An isoleucine on a loop of L-lysine-8-amino-7-oxononanoate aminotransferase offers a binder two kinds of grip: a greasy side chain to lean on and a backbone open to hydrogen bonding. Our target is this enzyme from Pseudomonadota, possibly just one domain of it, and our binder is a nanobody. Every structure and outcome here comes from computation, with nothing measured at the bench.

Target: MISKPQADGAIFTHGFTYSGHPVSCAAGLKNIEIMERENLCEHVEDVGDYFERRLHELEELEIVGDVRGRKFMMCLENVADKTTKELIAPEAKVGNRIADECQQRGLIVRPLAHMNILSPTLILNRDHVDFVVATLRESIEATTASLKADGYLPR

Starting nanobody: QVQLQESGGGLVQAGGSLRLSCAASGNIILFEETGWYRQAPGKERELVASIRMDGRTNYADSVKGRFTISRDNAKNTVYLQMNSLKPEDTAVYYCAAAPLRLVPDDDVDDDDYQYWGQGTQVTVSS

Residues are numbered straight along each chain, without an antibody scheme. That isoleucine is the target's I108, and in the starting model the nanobody's CDR3 runs alongside it, with L100 and L102 both bonding to its backbone. From CDR1, I29 and L30 meet a target helix carrying H128 and F131, while M53 and D54 of CDR2 rest near the target's I123. Swaps always refer to the nanobody, and each variant is compared with its parent, the best design so far.

The first variant combines L102F, D105E and Y115F in CDR3, and is predicted to be strongly affinity-reducing. The parent's L102 sits among the target's L107, V109, L118, P120 and V132. Phenylalanine reaches farther, to F51 and L124, but loses a backbone hydrogen bond to S119, and the pose shifts, pulling CDR2 off I123. E105 only grazes the target's T121, while F115 settles against Q104 and G106. The ring may be too bulky for the pocket, though the three swaps cannot be separated here.

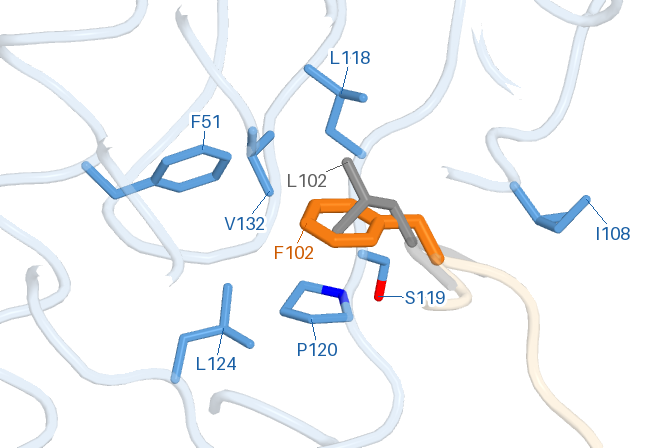
L102F, with the old side chain in gray, the new one in orange and target residues in blue, including F51, L118, S119 and P120. Here and below, any dashes link polar atoms that lie close in one sampled model; the text goes by what most predictions agree on, which may be fewer bonds.

For the L30H variant, in CDR1, the predicted strength of binding grows. Leucine lay against the target's H128 and F131. Histidine gives up the H128 contact, keeps F131 and adds a hydrogen bond to D127. A polar ring plausibly suits a spot where an aromatic and an acid are neighbors. This variant becomes the parent.

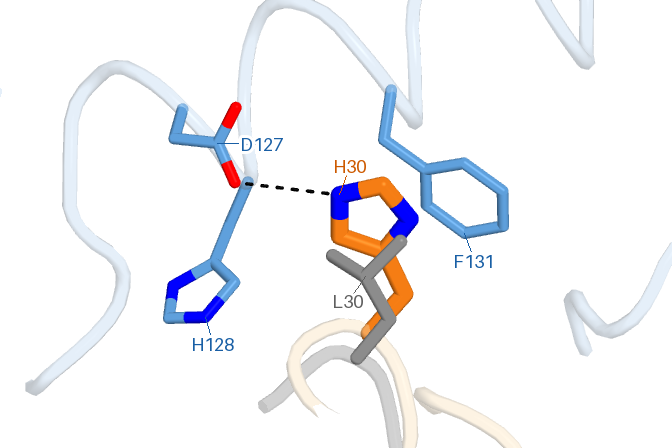
L30H beside the target's D127, H128 and F131.

It would seem that Y115F alone, at the end of CDR3, leaves predicted affinity about where it was. Removing the hydroxyl costs a hydrogen bond to the backbone of the target's Q103, but the ring stays on G106. The pose shifts and the nanobody's L100 gains a backbone bond to G106, which may compensate. The parent keeps its tyrosine, and this swap looks an unlikely sole cause of the first variant's drop.

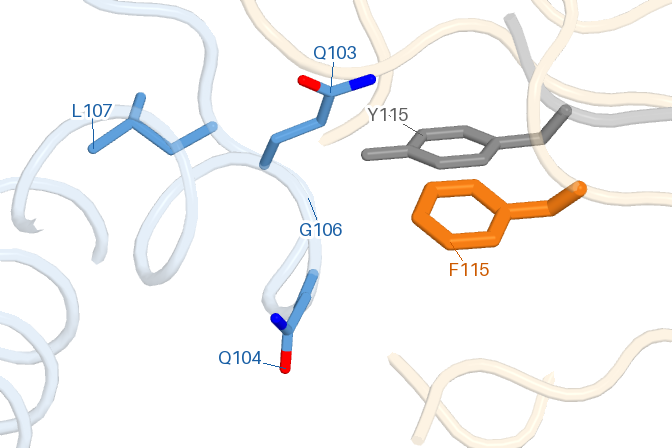
Y115F near the target's Q103, Q104 and G106.

With L100I and L102F in CDR3, the modelled complex binds far less tightly than the parent. Isoleucine keeps the target's L107 and F131 but trades L124 for V132. F102 again reaches F51 and again loses the backbone bond to S119. Seeing that loss twice casts suspicion on the phenylalanine, although L100I may contribute.

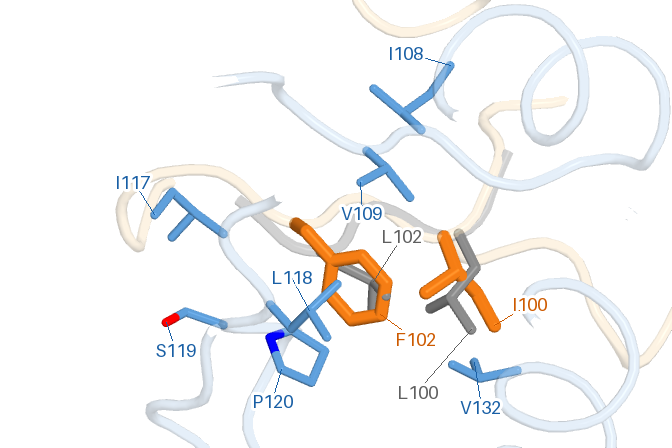
L102F and L100I with target residues including I108, L118, S119 and V132.

With H30V in CDR1 and L100Y and L102Y in CDR3, the predicted interaction is badly undermined. No reliable pose emerges, so there are no new contacts to read. Valine cannot make histidine's hydrogen bond to the target's D127, and two large, polar-tipped rings may fit poorly where the leucines sat.

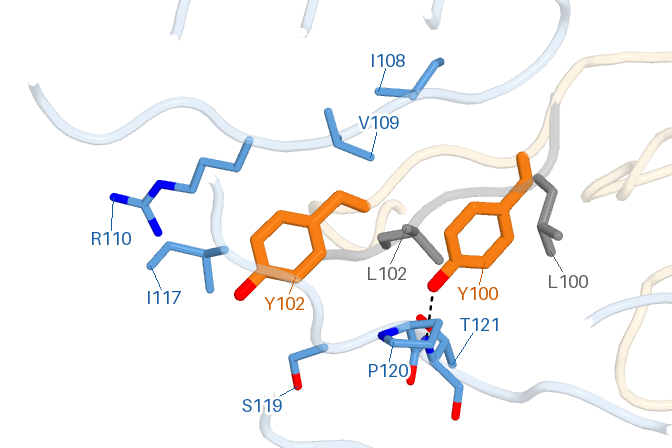
L102Y and L100Y with target residues including I108, V109, S119 and P120.

Pairing E32I in CDR1 with P99D in CDR3 gives a variant classed as strongly affinity-reducing in the prediction. In the parent, E32 just brushes the target's T121, and P99 rests on G106 and I108. This variant also has no dependable pose. A carboxylate against I108 could be costly, but that is a guess from chemistry, and E32I may matter too.

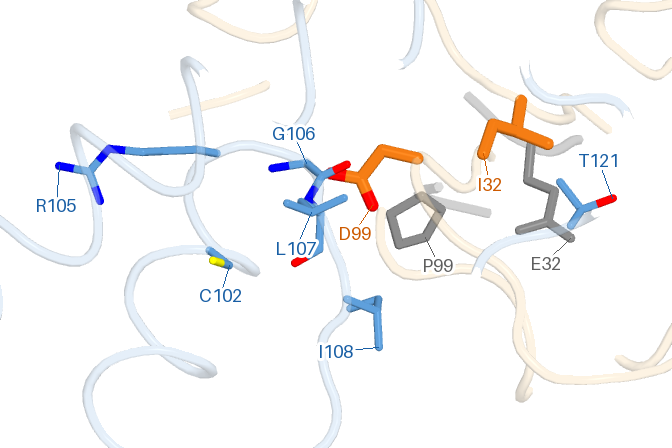
P99D and E32I laid onto the parent's pose, near the target's G106, I108 and T121.

For the variant with I29A in CDR1 and L100K and Y115W in CDR3, computed binding shrinks sharply. A29 loses the hydrogen bond that I29 made to the target's H128. K100 keeps L107 and adds a backbone bond to G106 and a contact with H128, but leaves the hydrophobic L124 and F131. W115 stays on G106 without tyrosine's bond to Q103. An extra backbone bond apparently cannot make up for these combined losses.

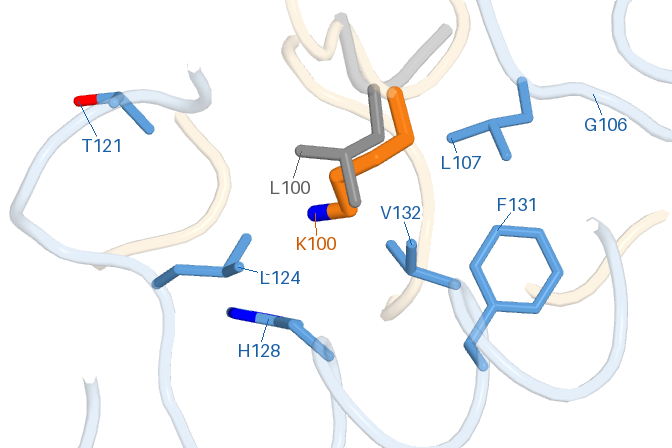
L100K among the target's L107, L124, H128 and F131.

Three CDR3 swaps, P99M, V103F and V108L, appear to leave predicted affinity higher. Methionine keeps proline's contacts with the target's G106 and I108 and extends to Q103. F103 preserves valine's backbone bond to S119 and lays its ring on I108 and R110, a natural fit, since aromatic rings pair well with both aliphatic and arginine side chains. The nanobody's L108, like the valine before it, makes no lasting contact. The pose shifts and Y115 lets go of the target, so the added packing may outweigh that loss. All three swaps enter the new parent.

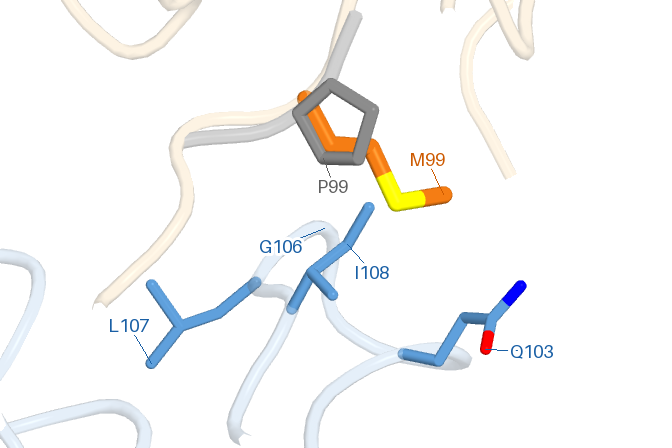
P99M beside the target's Q103, G106 and I108.

The complex with D54N in CDR2 and L102E in CDR3 is predicted to bind far less tightly than this parent. N54 still rests on the target's I123, and E102 keeps all of leucine's contacts, although the neighboring F103 loses its backbone bond to S119. Similar contacts can hide very different chemistry. Glutamate puts a charge among the target's L107, V109, L118 and V132, and stripping water from that charge is the likeliest penalty.

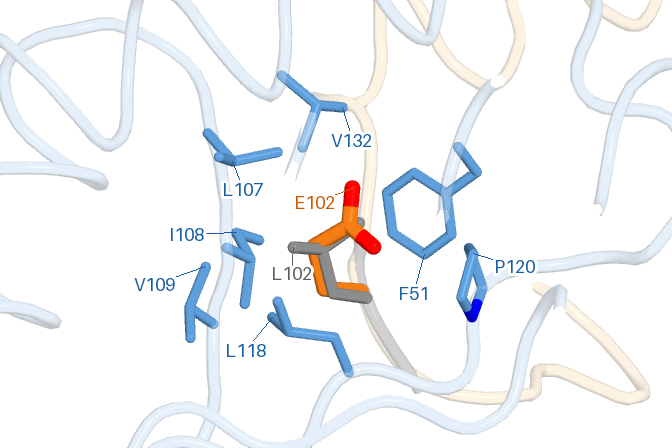
L102E among the target's L107, V109, L118, P120 and V132.

With M53I in CDR2 and M99G in CDR3, the modelled interaction is reinforced, even though both side chains touch less. I53 keeps the target's I123 and H128 but drops T121 and L124, and G99 only skims G106 and I108. The gains come elsewhere: the framework's V2 forms a backbone bond with the target's Q104, L100 forms one with G106, and H30's bond to D127, which had lapsed, returns. Perhaps glycine lets CDR3 settle closer, though neither swap is tested alone. Both carry forward.

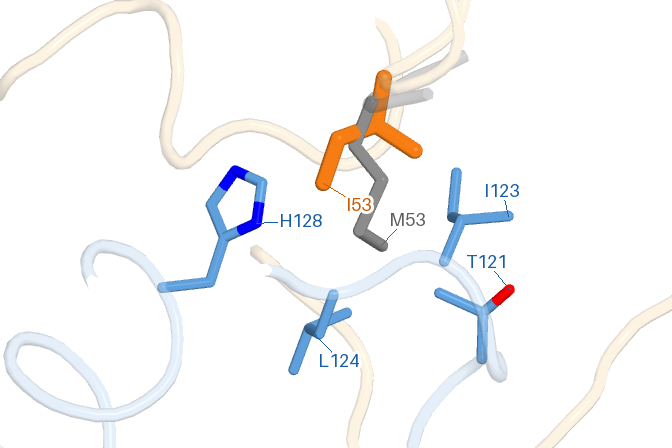
M53I near the target's T121, I123, L124 and H128.

The variant with G99S and F103W, both in CDR3, is predicted to be strongly affinity-reducing. Each side chain touches more: serine presses on the target's G106 and I108, and tryptophan adds V109 to phenylalanine's contacts. Yet the backbone bonds from V2 to Q104 and from L100 to G106 disappear, as does Q114's contact with I108. Added bulk at either position may hold the two backbones apart.

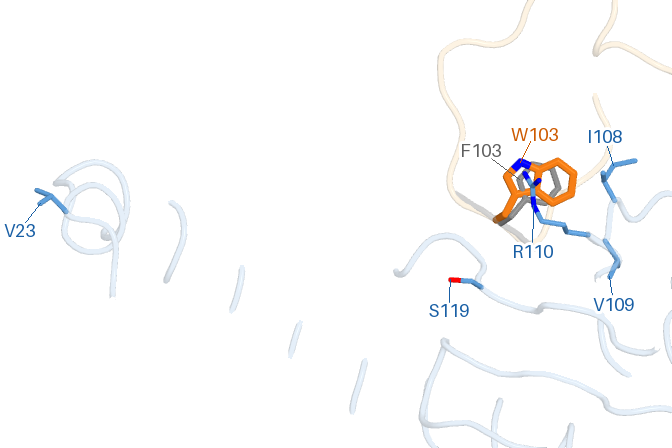
F103W beside the target's I108, V109, R110 and S119.

For the D106E variant, in CDR3, the predicted strength of binding persists. Neither acid makes a sustained contact with the target, and the charge is the same, so little change is a reasonable result. The parent stays.

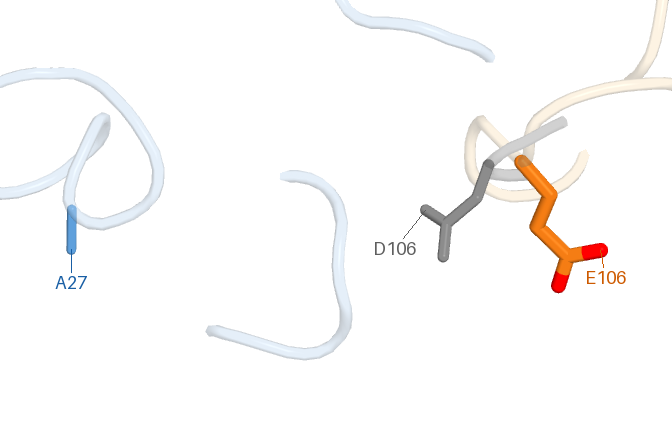
D106E, shown with the target's A27.

It would seem that P104D and Y115Q, both in CDR3, leave predicted affinity much lower. Position 104 hardly touches the target's S119 either way. In this parent, Y115 is back on Q103 and G106 and hydrogen-bonds to both backbones, whereas glutamine holds neither. V2 also loses Q104, D54 loses I123 and Q114 loses I108. Since phenylalanine was tolerated earlier, the ring may matter more than its hydroxyl, though removing a proline could also loosen the loop.

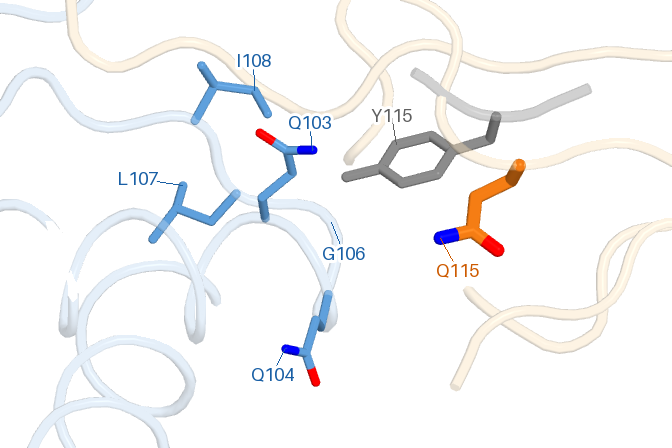
Y115Q near the target's Q103, Q104 and G106.

The complex carrying R101T, L102P and D105N in CDR3 is expected to bind far less tightly than the parent. T101 retains little of arginine's contact with the target's I108, and position 105 stays clear of the target. Proline no longer reaches L107 or V132 and loses the backbone bond to I108, as fits a residue with no amide hydrogen to donate. F103 comes off I108 too. Proline is the leading suspect, since it disturbs both the pocket and the backbone pairing.

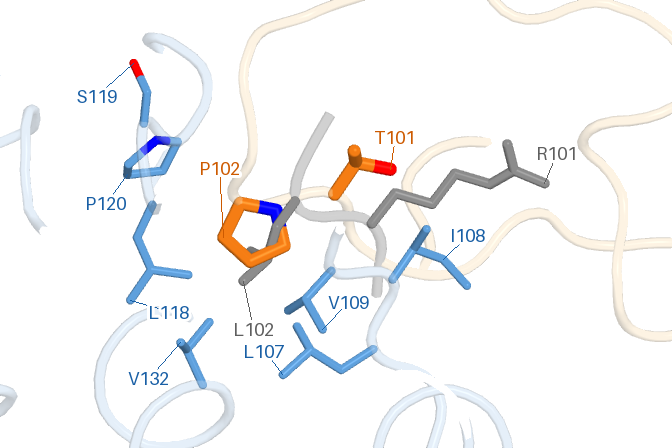
L102P and R101T with target residues including L107, I108, L118 and V132.

With D54E in CDR2 and D105G and D110E in CDR3, the computed interaction is reinforced. E54 sits more loosely on the target's I123 than aspartate did, and positions 105 and 110 make no stable contact before or after. I53 also leaves I123, and R101 leaves I108. The contacts do not explain this gain, but all three swaps are kept.

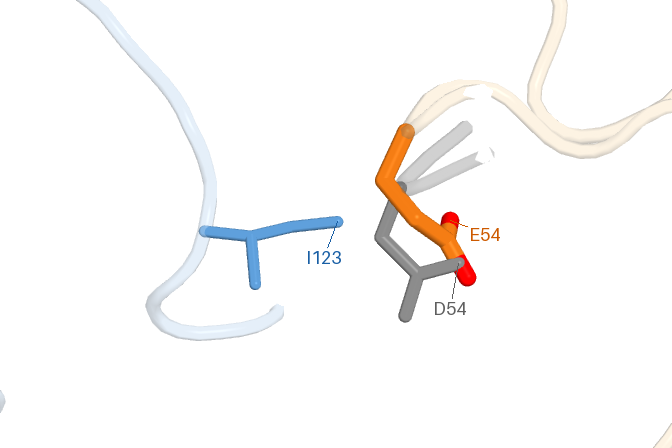
D54E beside the target's I123.

That variant is the best overall, predicted to bind far better than the starting nanobody and with a confidently modelled interface. It carries L30H, M53I, D54E, P99G, V103F, D105G, V108L and D110E.

Final nanobody: QVQLQESGGGLVQAGGSLRLSCAASGNIIHFEETGWYRQAPGKERELVASIRIEGRTNYADSVKGRFTISRDNAKNTVYLQMNSLKPEDTAVYYCAAAGLRLFPGDDLDEDDYQYWGQGTQVTVSS

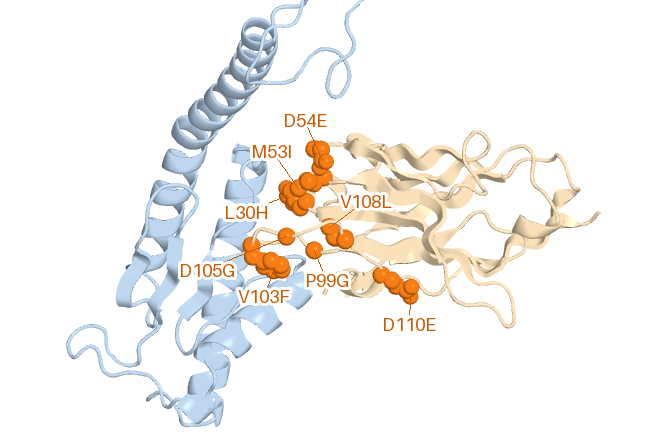
The final complex, with the target in pale blue, the nanobody in pale orange and side chains that differ from the start as orange spheres.

For this target, the predictions favor a CDR3 that pairs its backbone with the target's G106, I108 and S119 through positions 100, 102 and 103. They favor leucine at 102, in the hydrophobic pocket around the target's L118 and V132, and another leucine at 100, against L107 and F131. Every variant replacing either fares much worse, though always with other swaps present. Glycine at 99 and phenylalanine at 103, over the target's I108 and R110, belong to the best combination.

Around that core, they favor histidine at 30 to bridge the target's D127 and F131, the only gain traced to a single swap. Keep I29's bond to the target's H128, tyrosine or phenylalanine at 115 against G106, and room for V2 to reach Q104. Above all, the predictions argue against aromatic bulk, charge or proline at 102, and against extra packing that comes at the cost of the central backbone bonds.